Student: The target is large ribosomal subunit protein bL17: MGYRRLGLRSDHRRAMLRNMVTSLIKEERITTTETRAKEVRSIAEKMVTLAKRGDLAARRQVSEYLFDEEAAKKLFNTVAARYKDRPGGYTRIVKVGFRRGDAAPMVILELV

The starting minibinder has 70 residues: DEELISQLEQLKEAFQEMAEEVEDEDTREYAEGTAELAQKALESGEEADLFFAFDVAAGAYEKVLAMMEQ

Here is the predicted structure of the unmutated complex.
Amino acid sequence: MGYRRLGLRSDHRRAMLRNMVTSLIKEERITTTETRAKEVRSIAEKMVTLAKRGDLAARRQVSEYLFDEEAAKKLFNTVAARYKDRPGGYTRIVKVGFRRGDAAPMVILELV
Amino acid sequence: DEELISQLEQLKEAFQEMAEEVEDEDTREYAEGTAELAQKALESGEEADLFFAFDVAAGAYEKVLAMMEQ
Repeated sequence: MGYRRLGLRSDHRRAMLRNMVTSLIKEERITTTETRAKEVRSIAEKMVTLAKRGDLAARRQVSEYLFDEEAAKKLFNTVAARYKDRPGGYTRIVKVGFRRGDAAPMVILELV
Repeated sequence: DEELISQLEQLKEAFQEMAEEVEDEDTREYAEGTAELAQKALESGEEADLFFAFDVAAGAYEKVLAMMEQ
């Protein structure tokens, strides 16, 4: 089979999610809506699992998602080592109230 | 999104085929892993899983295309 270009569209939602995952790794704590936090948590825990594996394939996959070099370096060198003996559950969600305007449930998502 | 899912399936198949054709073990393992990531996201159907798998697989695919264009 020949390789061909895909017609990929820019997606603001995908970009926002990637940025939030990056911020979580760098700051270890972010404030957002509960719905968004669950999405970021899902990806962030996959990132930690890849970093714990640490092989070439995992590093390549992470590099396709985390464009921030500092975040990727921290993930592999600091975060993975921190959770070496933990089998999962690398994040927690703490409820902190409701956003004015739309009453969205707000939470802190943080690395444990 | 039907378009995202269709493109992710195409990416999965492309990397599955690449894994069967390449001799280099590191490249085969990367292609297999990328196809597996796409497959797991398609099976779950969760939007976050699909977004993550798509970003990884599409990025990898674009690099393959760039290599072929030299």

Where do they meet?

Tutor: The binder lies against target helices bearing Arg14, Arg18, Ile43, Met47, Arg60 and Tyr65, and beside the target's N-terminal stretch. All structures and outcomes here are computed rather than measured, with each effect resting on how a structure prediction model scores the interface.

Student: The first trial puts tryptophan in place of Ala48 and lysine in place of Val56 in the binder. What happens?

Tutor: Ala48 touches target Glu39, and Val56 touches target Gln61 and Glu64. The pair scores below the start. No reliable pose emerges, though crowding by either larger side chain is plausible.

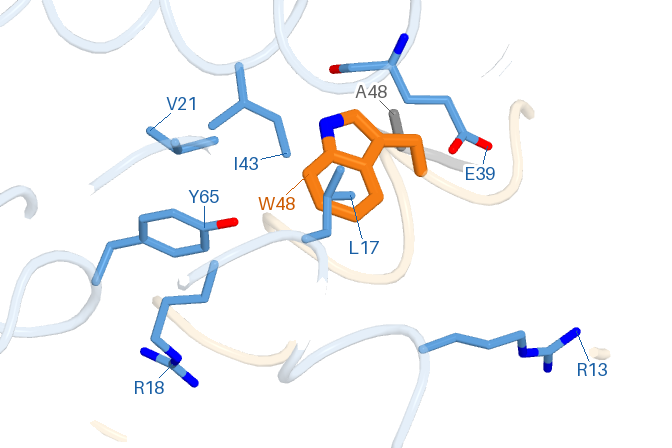
Tryptophan (orange) in place of Ala48 (gray), overlaid on the earlier pose, with target residues including Glu39 and Ile43 in blue. Dashes in these pictures mark polar contacts in a single prediction; the description keeps to bonds found in a majority of the models.

Student: What about asparagine in place of Gly33 and methionine in place of Leu65?

Tutor: Gly33's backbone hydrogen-bonds to target Gln61, while Leu65 rests on target Tyr3, Arg4 and Arg5. This also scores below the start, with no dependable structure to explain why.

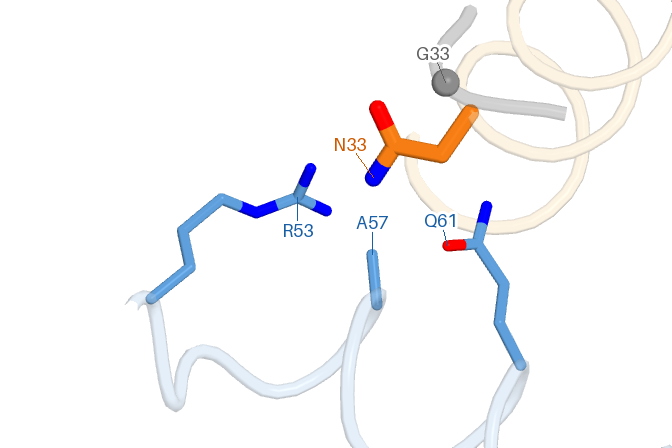
Asparagine in place of Gly33, with target Arg53, Ala57 and Gln61.

Student: And asparagine in place of Gly33 with methionine in place of Phe51?

Tutor: Gly33 has that backbone bond, and Phe51 lies against target Arg14 and Leu17. Scoring above the start, this becomes the running best. Asn33 keeps the bond and adds target Ala57, while Met51 adds target Arg13. Flexible methionine may fit better along the arginine stems, but neither mutation is tested alone.

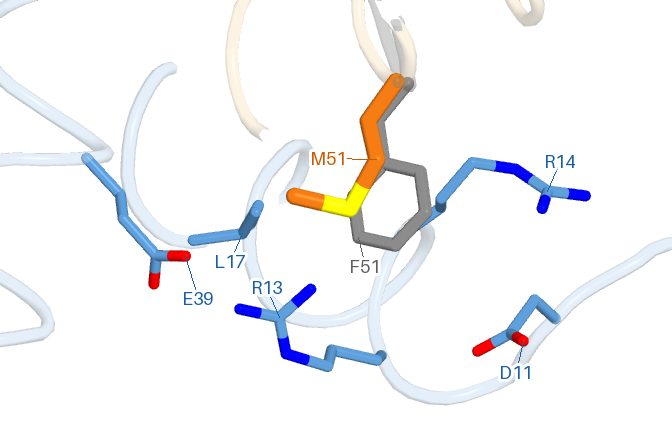
Methionine in place of Phe51, with target Arg13, Arg14 and Leu17.

Student: How about aspartate in place of Glu29 and phenylalanine in place of Tyr30?

Tutor: Glu29 touches target Ala57 near the like-charged Asp55, and Tyr30 meets target Arg60 and Gln61. The result scores above the running best, so both carry forward. Phe30 keeps those contacts, Asp29 remains near target Asp55, and binder Asn33 and Gln7 gain hydrogen bonds to target Arg53 and Gly7, respectively. The benefit may be indirect.

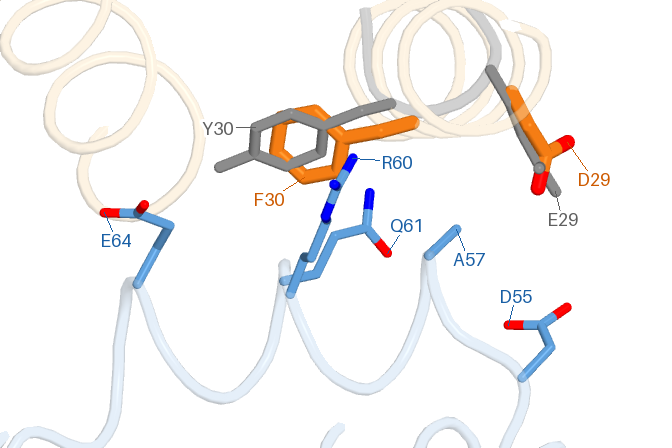
Phenylalanine in place of Tyr30 and aspartate in place of Glu29, with target Asp55, Arg60 and Gln61.

Student: What does lysine in place of Val56 do alongside isoleucine in place of Glu69?

Tutor: Val56 touches target Gln61, while Glu69 now has no lasting partner. This scores far below the running best and cannot be placed confidently. Lysine may be too long and polar for valine's niche.

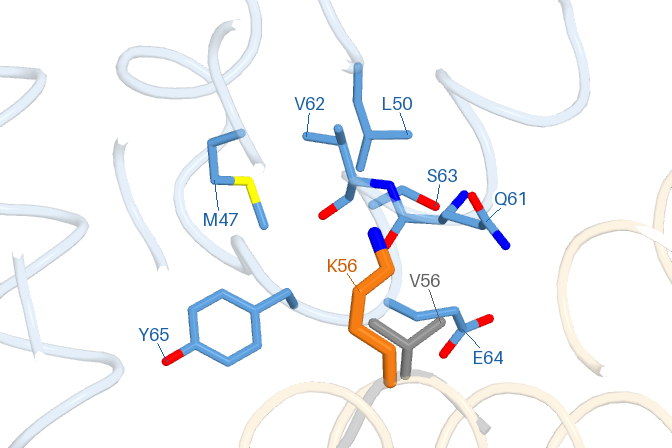
Lysine in place of Val56, overlaid on the earlier pose, with target Gln61, Glu64 and Tyr65.

Student: Next, histidine in place of Gln7 and phenylalanine in place of Tyr61?

Tutor: Gln7 hydrogen-bonds to target Gly7's backbone and touches Leu8 beside it; Tyr61 meets target Leu6. The trial scores below the running best. Both new residues only graze the target, and binder Glu3 loses its salt bridge to target Arg9, suggesting a looser hold on that loop.

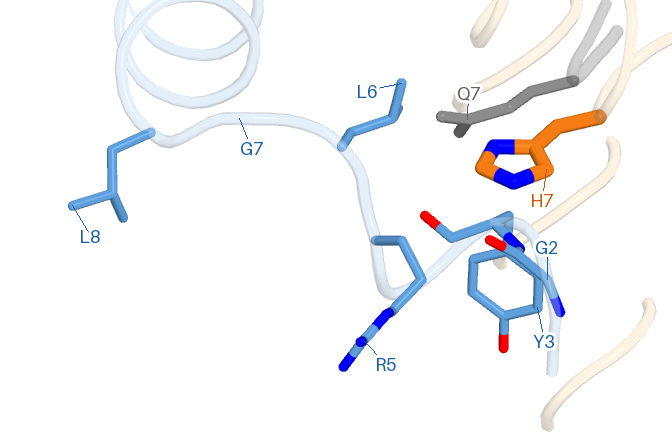
Histidine in place of Gln7, with target Leu6, Gly7 and Leu8.

Student: And glutamate in place of Gln10 with methionine in place of Leu65?

Tutor: The originals touch target Leu6 and Arg5, respectively. The variant scores about level with the running best and is not kept. Glu10 makes only glancing contact and Met65 meets target Tyr3 and Arg4, perhaps an even trade.

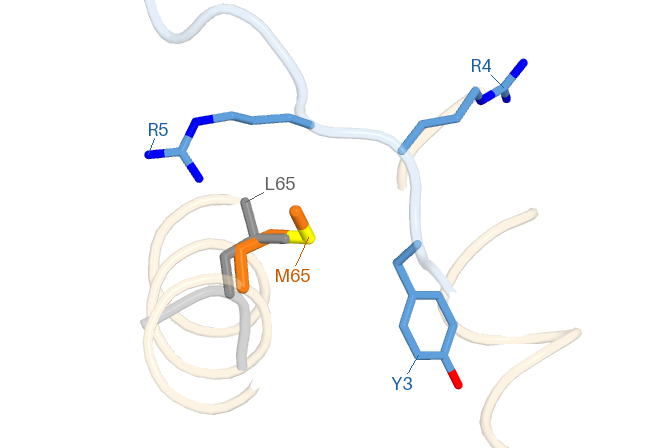
Methionine in place of Leu65, with target Tyr3, Arg4 and Arg5.

Student: What about arginine in place of Ala48, alone?

Tutor: Ala48 sits against target Glu39. Arginine scores far below the running best, with no trustworthy pose. Although its charge complements the glutamate, space probably matters more, which also fits the tryptophan trial.

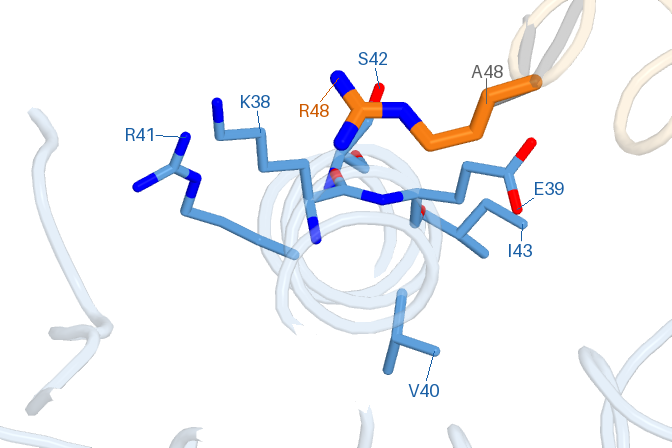
Arginine in place of Ala48, overlaid on the earlier pose, with target Glu39, Ser42 and Ile43.

Student: How does alanine in place of Asp26 fare with methionine in place of Leu65?

Tutor: Asp26 contacts target Leu56, and Leu65 target Arg5. The score is essentially unchanged, so the running best stands. Ala26 just brushes target Leu56 and Arg60, and Met65 finds no regular partner, so the original contacts seem dispensable.

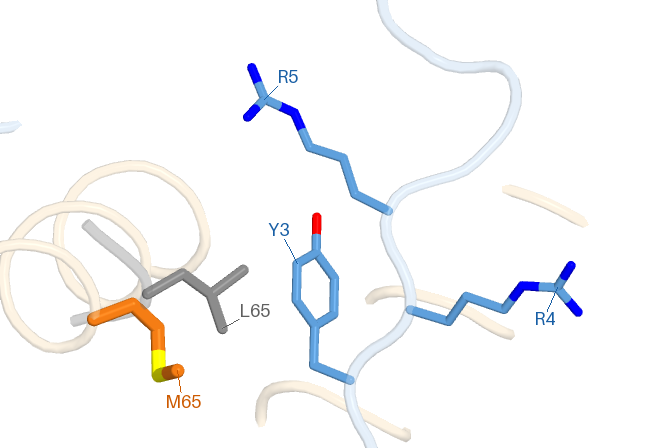
Methionine in place of Leu65, with target Tyr3, Arg4 and Arg5.

Student: And glutamine in place of the binder's Asp55?

Tutor: That aspartate forms salt bridges with target Arg14 and Arg18 and touches target Tyr65. This single mutation scores far below the running best, leaving the pose uncertain. Glutamine can hydrogen-bond but is neutral and longer, so the arginines probably need the negative charge.

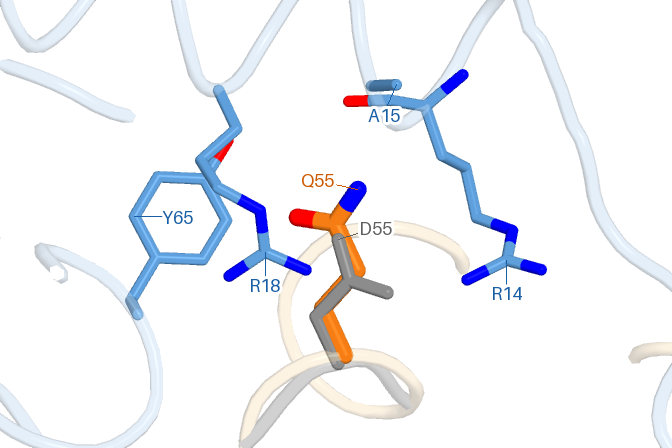
Glutamine in place of Asp55, overlaid on the earlier pose, with target Arg14, Arg18 and Tyr65.

Student: What follows from tyrosine in place of Met51 and glutamine in place of Tyr61?

Tutor: Met51 lies along target Arg13, Arg14 and Leu17, and Tyr61 against target Leu6. Together the mutations score far below the running best, without a settled pose. A rigid ring may suit position 51 less well, though losing Tyr61 could also matter.

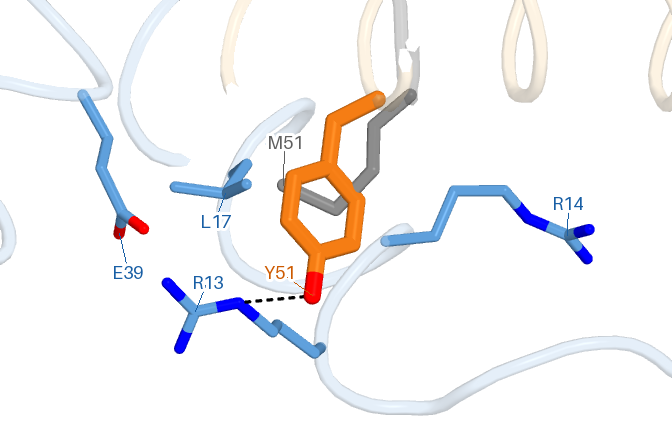
Tyrosine in place of Met51, with target Arg13, Arg14 and Leu17.

Student: What about leucine in place of Phe30?

Tutor: Phe30 leans on target Arg60 and Gln61. Leucine scores above the running best and is kept. It retains only Arg60, the binder shifts, and some of its first helix's contacts with the target's N-terminal loop disappear. A smaller hydrophobic side chain may let the helices settle better, but the contacts alone don't explain the gain.

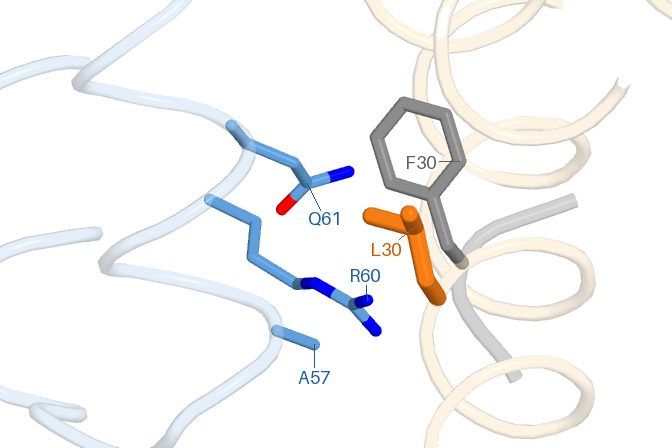
Leucine in place of Phe30, with target Ala57, Arg60 and Gln61.

Student: Then aspartate in place of Leu30 and histidine in place of Val56?

Tutor: Leu30 touches target Arg60, and Val56 target Gln61. The score falls far below the running best, and no convincing arrangement appears. Both mutations replace hydrophobic side chains with polar ones, so either could disrupt packing.

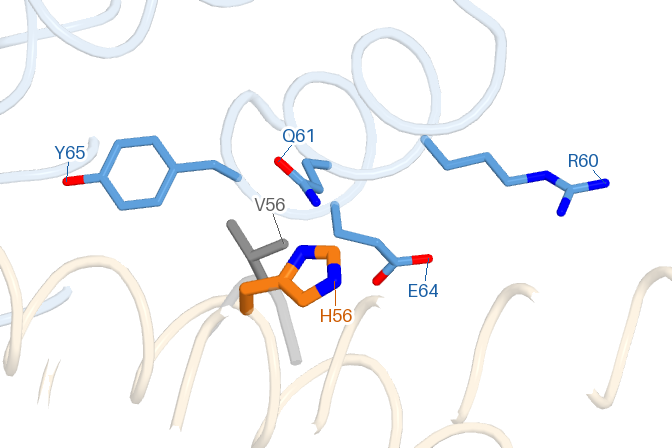
Histidine in place of Val56, with target Gln61, Glu64 and Tyr65.

Student: How about aspartate in place of Glu47 and isoleucine in place of Phe52?

Tutor: Glu47 forms a salt bridge with target Arg13, while Phe52 nestles among target Ile43, Lys46, Met47 and Tyr65. This pair scores far below the running best. The binder shifts, Asp47 loses the bridge, and Asn33 loses its bond to target Arg53. Ile52 keeps the same neighbours but may fill the space less fully.

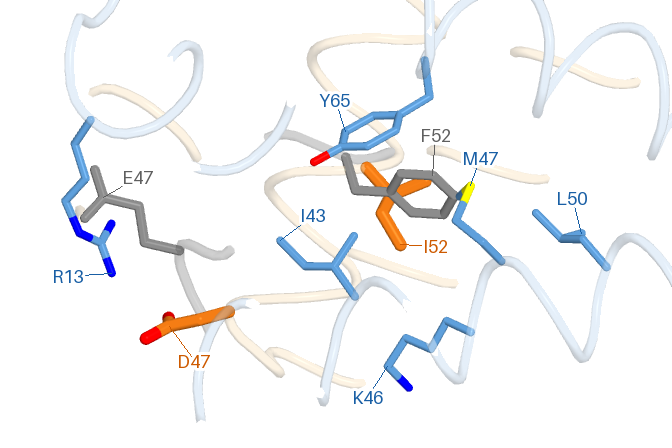
Isoleucine in place of Phe52 and aspartate in place of Glu47, with target Arg13, Ile43, Met47 and Tyr65.

Student: And glutamine in place of Glu3 with methionine in place of Gly59?

Tutor: Glu3 contacts target Leu8, and Gly59 scarcely reaches target Glu64. The variant scores far below the running best, its placement unresolved. Methionine may crowd a close approach, but the two effects cannot be separated.

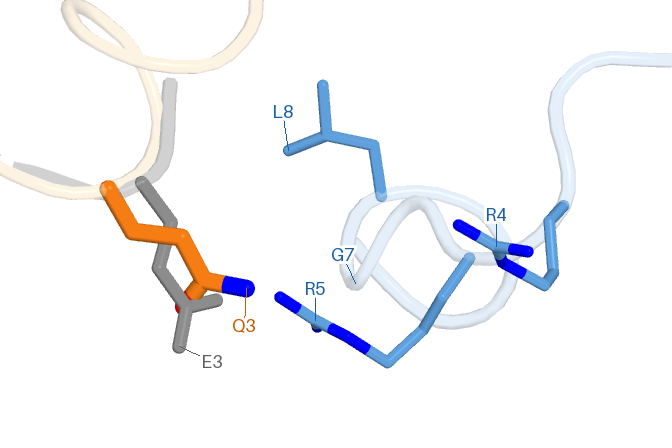
Glutamine in place of Glu3, with target Arg5, Gly7 and Leu8.

Student: What of glutamate in place of Asp26 and isoleucine in place of Phe52?

Tutor: Asp26 rests on target Leu56, and Phe52 in the patch around target Met47. The combination scores far below the running best and yields no reliable pose. Since position 26 seemed tolerant of alanine, losing the ring is the likelier cause.

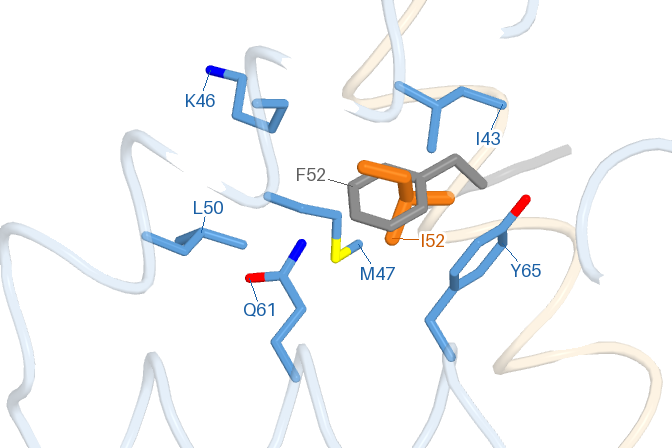
Isoleucine in place of Phe52, with target Ile43, Met47 and Tyr65.

Student: And tyrosine in place of Leu30 with isoleucine in place of Phe52?

Tutor: Leu30 meets target Arg60, and Phe52 that same patch. This trial, too, scores far below the running best. Tyr30 adds a hydrogen bond to target Glu64 and Ile52 keeps its neighbours, but the binder shifts and Asn33 loses target Arg53. Isoleucine is the recurring suspect, though never tested alone.

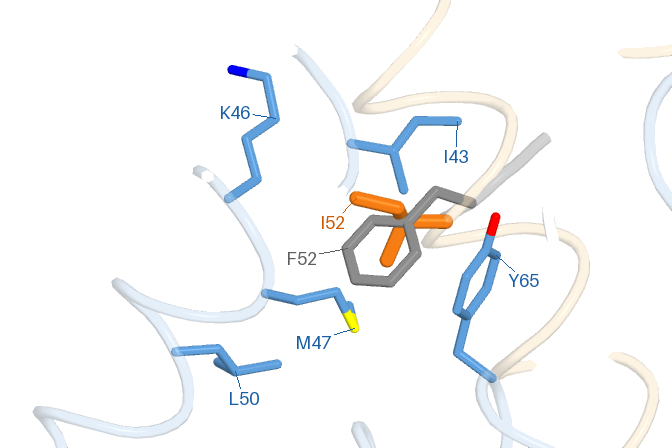
Isoleucine in place of Phe52, with target Ile43, Lys46, Met47 and Tyr65.

Student: Which design is best overall?

Tutor: The one carrying Asp29, Leu30, Asn33 and Met51, which scores far above the start and has a confidently predicted interface: DEELISQLEQLKEAFQEMAEEVEDEDTRDLAENTAELAQKALESGEEADLMFAFDVAAGAYEKVLAMMEQ

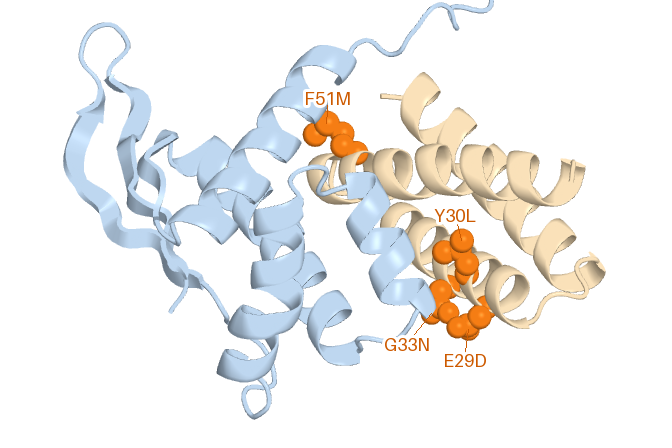
The final complex, with the target pale blue, the binder pale orange and side chains that differ from the start as orange spheres.

Student: So what does this target want from a binder?

Tutor: The predictions favor a third helix that combines acidic and hydrophobic side chains. Binder Asp55 pairs with target Arg14 and Arg18, while Glu47 and Asp49 pair with target Arg13 and Lys46. Aromatic Phe52 sits against target Ile43, Met47 and Tyr65, and flexible Met51 against target Leu17. On the second helix, they favor leucine over phenylalanine at position 30, beside target Arg60, with polar Asn33 reaching target Arg53.

They argue most directly against neutralizing binder Asp55 or putting a large residue like arginine at 48. Paired mutations also suggest avoiding larger polar residues at 56, isoleucine at 52 and perhaps bulk at 59. Contacts with the target's N-terminal stretch appear more negotiable.